# Reshaping a nanobody against a bacterial beta-lactamase

An isoleucine presents its hydrophobic side chain on one helix of the target, a bacterial beta-lactamase. Glutamates and arginines lie along a neighbouring helix, and a short stretch near the C-terminus completes the site.

Target sequence: MPLTEEDGYRLYNERKFKEAFDILFDKAAYENNAEAQYYIGKMYRDGDGVEQSEENAIKWWTKARRNGQRDAAFQMSELITSTKNMF

Starting nanobody (VHH): QVQLVESGGGLVQPGGSLRLSCAASGFTLDDKLMTWVRQAPGKGPEWIAVIIDDVPLSRTDSTKGRFTISRDNAKNTLYLQMTSLKPEDTALYYCAKVPVSGGYAYIEYRGPGTQVTVSS

In silico complex, binder last:
Amino acid sequence: MPLTEEDGYRLYNERKFKEAFDILFDKAAYENNAEAQYYIGKMYRDGDGVEQSEENAIKWWTKARRNGQRDAAFQMSELITSTKNMF
Amino acid sequence: QVQLVESGGGLVQPGGSLRLSCAASGFTLDDKLMTWVRQAPGKGPEWIAVIIDDVPLSRTDSTKGRFTISRDNAKNTLYLQMTSLKPEDTALYYCAKVPVSGGYAYIEYRGPGTQVTVSS
Repeated sequence: MPLTEEDGYRLYNERKFKEAFDILFDKAAYENNAEAQYYIGKMYRDGDGVEQSEENAIKWWTKARRNGQRDAAFQMSELITSTKNMF
Repeated sequence: QVQLVESGGGLVQPGGSLRLSCAASGFTLDDKLMTWVRQAPGKGPEWIAVIIDDVPLSRTDSTKGRFTISRDNAKNTLYLQMTSLKPEDTALYYCAKVPVSGGYAYIEYRGPGTQVTVSS
């Protein structure tokens, strides 16, 4: 039986991040699923099941926002606003 | 090859308005964090605002409400609309691609800049 995005969210909440990432990335990348894209953004921000990367978090949250996810813009804004300028 | 080229600077009187453009090539602005930075003589560089997609975020209070960052993805061009210009706004203005890593936003690429001079 194919795993669903709900399986991915459950595994995320259970902190089984590697398994959650594999499921949610498939939904985010190949099904263009906005909620999965939002979770992938959070997982990149925190390094949950994947090497931490603010750049990838912003990339996936941008996709989520364009696909109608309502929390991604706030998360991008919080992350970017919290950064320090490096000249 | 990545290139950023600013235009639209010049001499303007106090209270005036000016629109700067930054044409990007070698990459698309789409999901990139972009900024305008100004460098006045004898002062450190000052980040004015950043933009991701169509979401602008102010970085300095002195230009807030007077300067607006925006972009046109179809033209792959970044803009800075400046109003109520003051002599202290005199500076070299440049645009930059500024990824985020390790809690820092840093300049990966920048243009050569366009001079803005606000004077009677």

All structures here, and every gain, loss or tie, are computed rather than measured. Numbering runs sequentially along each chain, not by an antibody scheme. Each round applies script-chosen changes to the best binder so far, the incumbent.

## Round 1: D30W+G103T

The backbone of binder D30 in CDR1 hydrogen-bonds to target R66, and that of G103 in CDR3 to target E54 and K84. Checked in silico, D30W+G103T looks like a large downgrade and is dropped. No reliable pose emerges. Either bulkier side chain might disturb these bonds, but their effects cannot be separated.

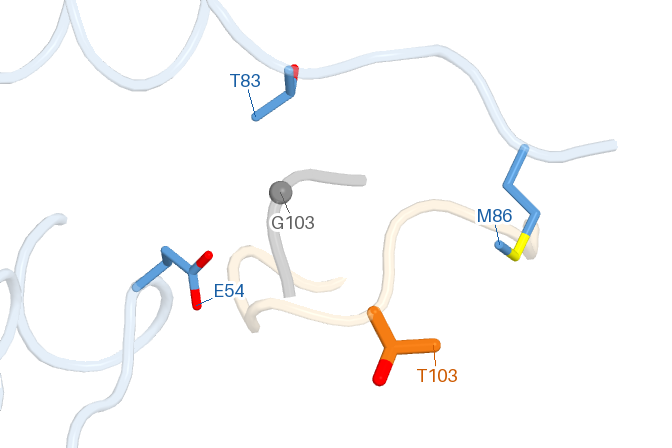
G103T laid onto the earlier pose near target E54, T83 and M86, with the old side chain gray, the new orange and the target blue. Each close-up shows one of several predicted models, with close polar atoms joined by dashes; the description keeps to bonds found in a majority of the models.

## Round 2: Y104Q

Binder Y104 in CDR3 rests against target K84 and M86. With Y104Q, predicted binding suffers badly, and the incumbent stays. The variant cannot be placed with confidence; possibly glutamine is a poor substitute for the ring's broad packing surface.

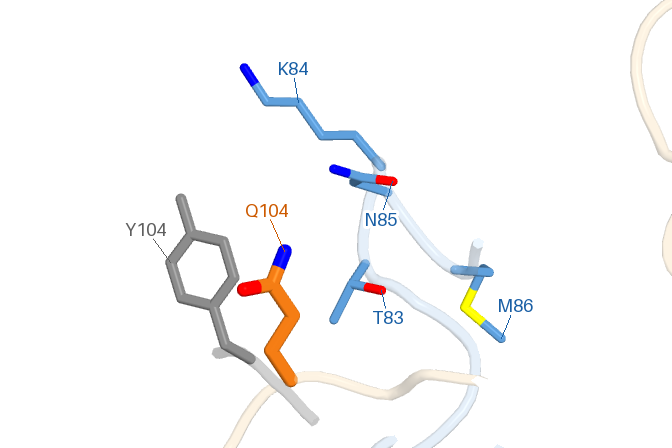
Y104Q beside target T83, K84, N85 and M86.

## Round 3: A105N

Binder A105 in CDR3 pairs its backbone with those of target K84 and M86. A105N gives a predicted affinity loss and is discarded. The pose is again uncertain, so a mismatch between the polar amide and its surroundings is only a guess.

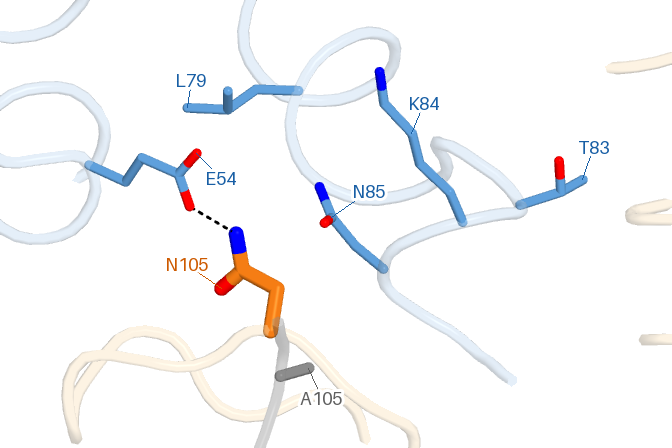
A105N near target L79, T83, K84 and N85.

## Round 4: P99R+V100I

In CDR3, P99 touches target E55, while V100 contacts target E54, I58 and T83 and bonds through its backbone to E55. The computed effect of P99R+V100I is an increase in binding, making it the incumbent.

R99 still lies against target E55, without a salt bridge, and I100 meets target E54 and L79. Binder D31 leaves target T62, and binder R59 loses a hydrogen bond to target T83. Longer hydrophobic reach or release from proline's constraint could help, but neither change is isolated.

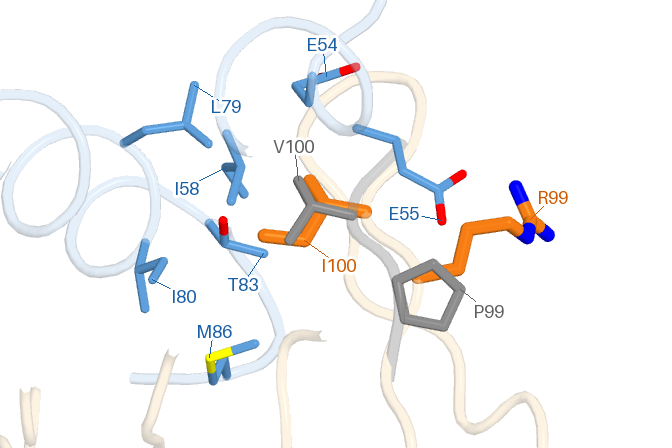
P99R+V100I among target E54, E55, I58 and L79.

## Round 5: Y104G+A105G

Binder Y104 now leans on target K84, while A105 only grazes target T83, N85 and M86. Modelled together, the two glycines look like a downgrade and are not kept.

The pose shifts: the backbones of G104 and G105 bond to target E54 and I80, respectively. Binder W47 and L57 gain packing, but D53 loses its salt bridge to target R65. A smaller, more flexible loop probably positions the binder less well.

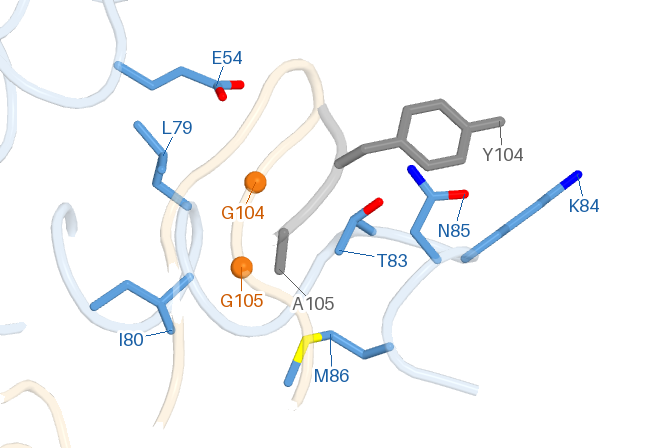
Y104G+A105G with target E54, I80, K84 and M86.

## Round 6: V50L

Binder V50 in CDR2 sits against target I80. Expected binding suffers with V50L, so valine stays. Although longer, leucine only brushes I80, and binder I52 loses target M76. Shape seems to matter more here than added hydrophobic bulk.

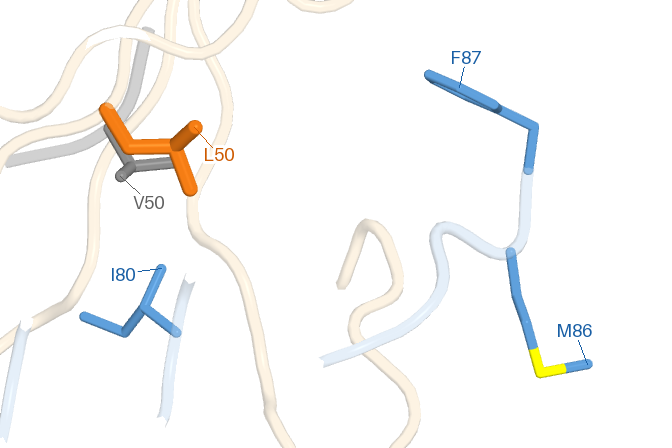
V50L near target I80, M86 and F87.

## Round 7: A105L

Binder A105 still makes only glancing contact with target T83, N85 and M86. A105L yields a predicted affinity gain and is carried forward.

Leucine packs against target T83 and restores backbone pairing with K84 and M86, while binder R59 gains hydrogen bonds to target T83 and N85. A nonpolar side chain may seat this segment in a way the similarly sized asparagine cannot.

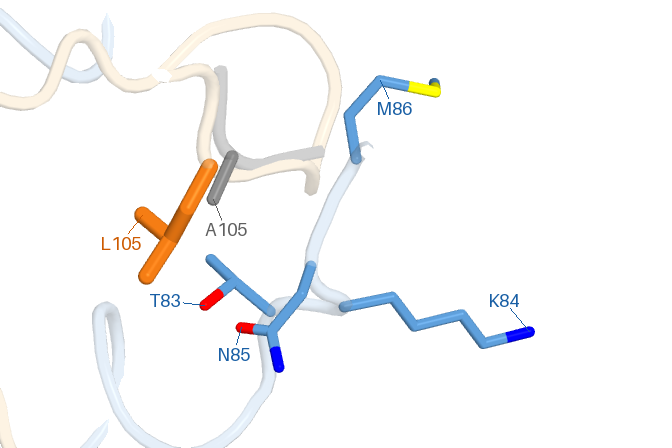
A105L beside target T83, K84, N85 and M86.

## Round 8: I100V+L105A

Binder I100 touches target E54, E55, I58, L79 and T83, and L105 also covers T83. The computed result of reverting both is a decrease in binding, so the incumbent stands. V100 retains only target E54 and T83, while A105 keeps its backbone bonds without the packing. Reduced side-chain contact is the likely cost.

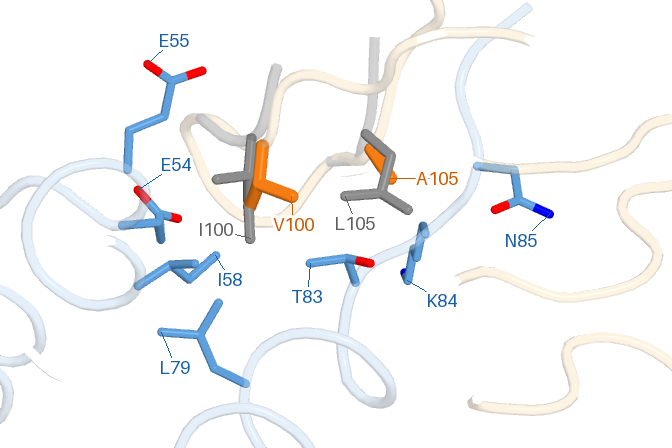
I100V+L105A with target E54, L79, T83 and K84.

## Round 9: D53E

Binder D53 in CDR2 touches target T62 and forms salt bridges with R65 and R66. In silico, D53E looks like a downgrade and is set aside.

Glutamate keeps target T62 and R66 but loses the R65 bridge, and binder I52 leaves target I58 and I80. With charge unchanged, the extra methylene presumably spoils the fit.

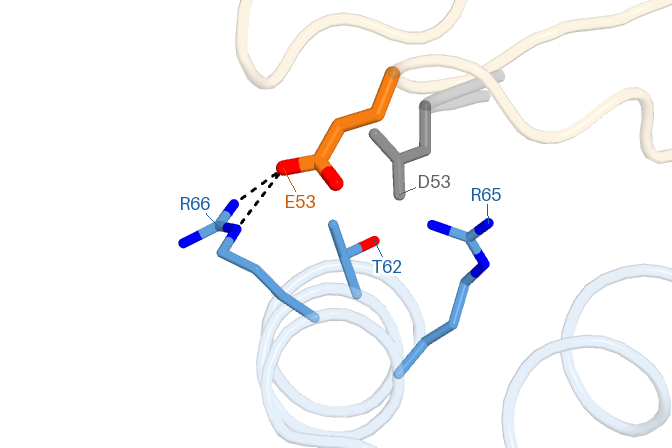
D53E with target T62, R65 and R66.

## Round 10: D30E+L57R

Binder D30 bonds through its backbone to target R66, and L57 in CDR2 lies on target S77 and I80. Under D30E+L57R, modelled binding suffers, and neither change is kept.

Yet E30 forms a salt bridge with target R66, and R57 keeps leucine's contacts while hydrogen-bonding to target S77 and T81. The contacts do not explain the loss, though partly burying a charge beside target I80 may be costly.

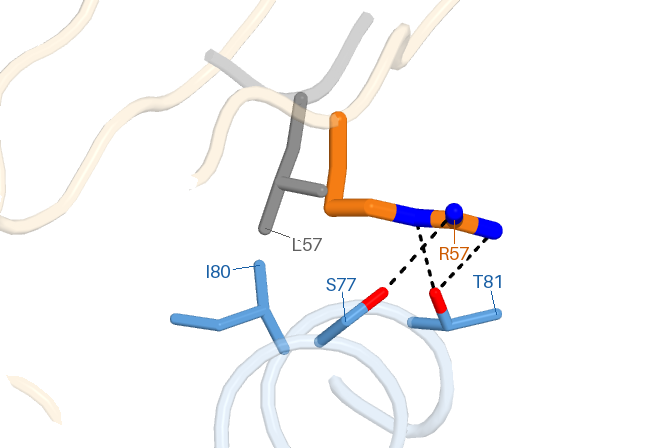
L57R with target S77, I80 and T81.

## Round 11: I100V

Binder I100, which spans target E54, E55, I58, L79 and T83, is now shortened alone. I100V gives approximate parity in predicted affinity, and the incumbent remains. Valine touches target E54, E55 and I80, apparently an adequate alternative. This points to the removal of binder L105 as the main cost in round 8.

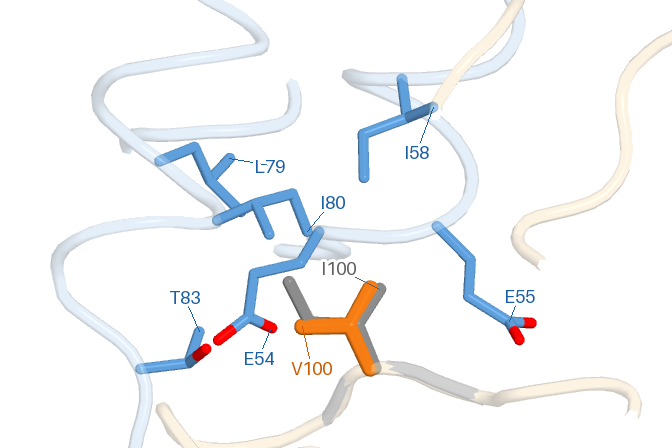
I100V among target E54, E55, L79 and I80.

## Round 12: R59W+I100K

Binder R59 in CDR2 hydrogen-bonds to target I80, T83 and N85, while I100 lies between target E54 and L79. The predicted effect of R59W+I100K is a decrease in binding, and the pair is dropped.

K100 retains much of the packing and adds a salt bridge to target E54, but W59 finds no lasting partner. Losing arginine's bonds may outweigh the new bridge, although lysine could carry its own penalty.

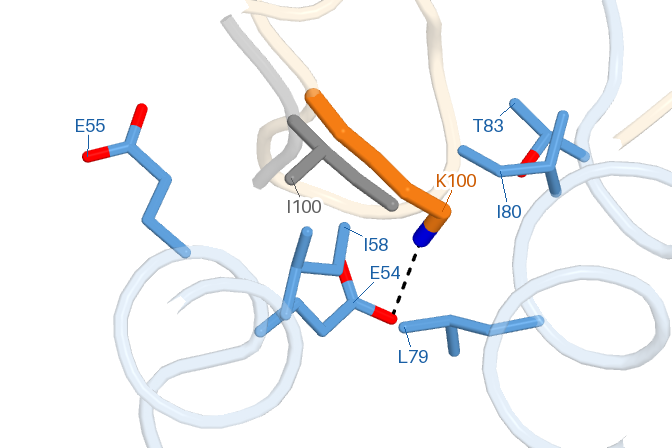
I100K among target E54, I58, L79 and T83.

## Round 13: S58W

Binder S58 in CDR2 has no persistent contact with the target. Checked computationally, S58W looks like a large upgrade and becomes the incumbent.

Tryptophan covers target I80, T81 and M86. Binder V50, V55 and L57 gain packing on target I80, R65 and M76, respectively, although binder D30, W47 and I52 give up contacts. The broad indole probably buries nonpolar surface that serine cannot reach.

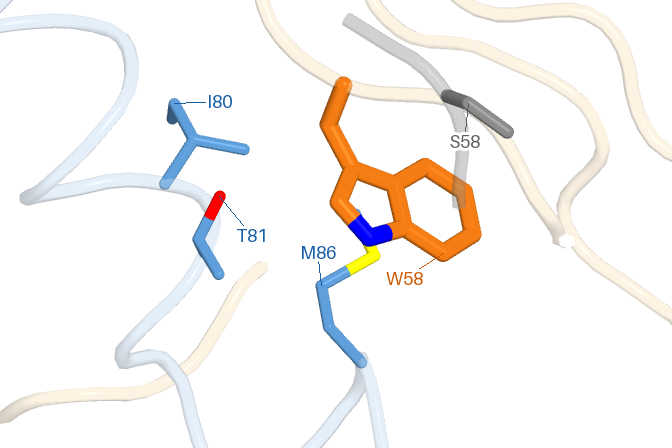
S58W with target I80, T81 and M86, the old binder laid onto the new pose.

## Round 14: D31Q+I52H

Binder D31 in CDR1 skims target T62 and R66, while I52 in CDR2 packs against target T62 and M76. Predicted binding suffers greatly with D31Q+I52H, which is rejected.

Q31 touches target R66. H52 contacts target I58 and hydrogen-bonds to T62, but no longer reaches M76. A polar ring may suit this hydrophobic position poorly, though removing an acid near target R66 could also contribute.

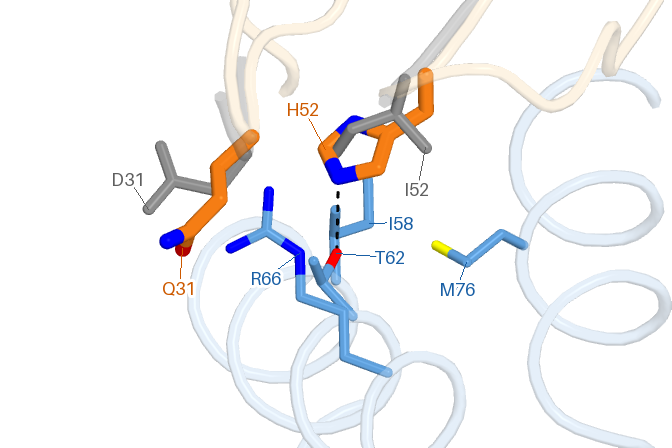
D31Q+I52H with target I58, T62, R66 and M76.

## Round 15: G103A

Binder G103 holds target E54 and K84 through backbone hydrogen bonds. G103A leaves predicted affinity about level, so glycine stays. Both bonds survive, suggesting room for a methyl group; whether threonine alone would fit remains unknown.

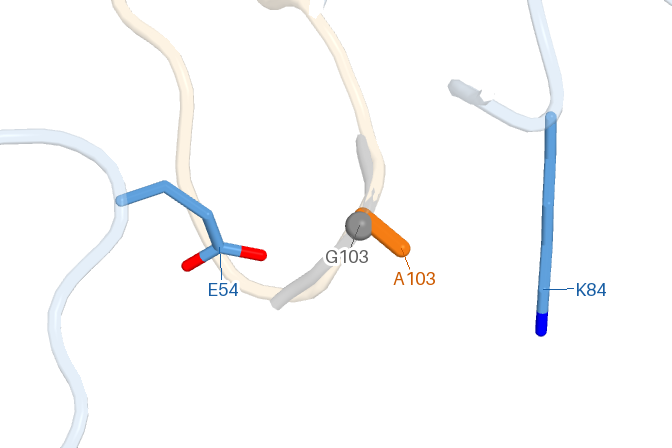
G103A with target E54 and K84.

## Round 16: L33F

Binder L33 in CDR1 rests on target I80. The computed effect of L33F is a large decrease in binding, and leucine is retained.

Phenylalanine touches target I58 as well as I80, and binder D31 and D53 regain contacts, but binder L57 loses target I80. The ring may crowd its neighbours, though the contacts hardly explain so large a loss.

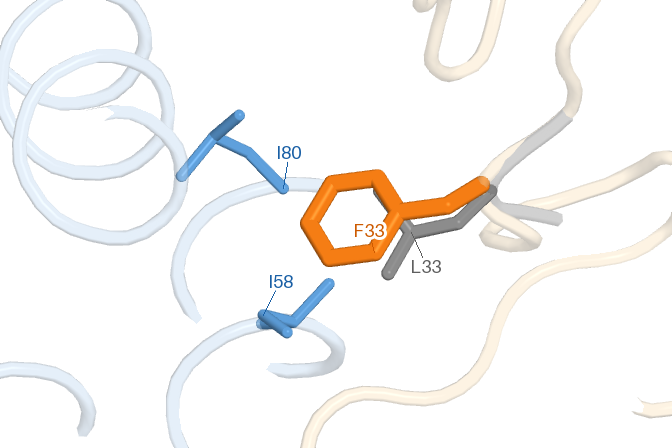
L33F with target I58 and I80.

## The resulting design

The best design comes from round 13 and carries S58W+P99R+V100I+A105L. It has a confidently modelled interface and is predicted to bind far better than the start.

Final sequence: QVQLVESGGGLVQPGGSLRLSCAASGFTLDDKLMTWVRQAPGKGPEWIAVIIDDVPLWRTDSTKGRFTISRDNAKNTLYLQMTSLKPEDTALYYCAKVRISGGYLYIEYRGPGTQVTVSS

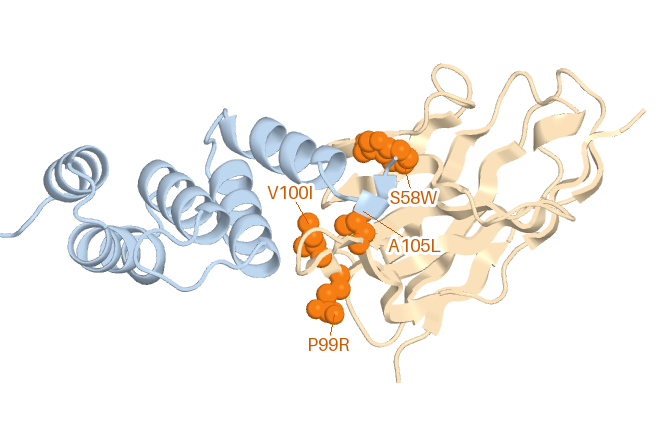
The final complex, with the target pale blue, the binder pale orange and the side chains that differ from the start as orange spheres.

## What this target wants

The predictions favor a fitted hydrophobic cover over target M76, I80 and M86. On the binder, this means tryptophan at 58, supported by the aliphatic L33, V50, I52 and L57. Short acidic side chains at binder 53 and 54 meet target R66 and R65.

In CDR3, they favor tyrosine at 104 and leucine at 105, with the backbone at 102 and 103 bonding to target E54 and, from 103, to K84. Binder position 100 accepts isoleucine or valine, and 103 glycine or alanine. R99 is carried along, but its own contribution is untested.

They disfavor enlarging binder 33 or 50, lengthening the acid at 53, and placing polar amides at 104 or 105. Paired changes also caution, less directly, against polar replacements at 52 or 57, removing R59, and glycines at 104 and 105. Added salt bridges and hydrogen bonds do not reliably improve predicted binding; the clearest gains come from nonpolar side chains at positions that previously made little contact.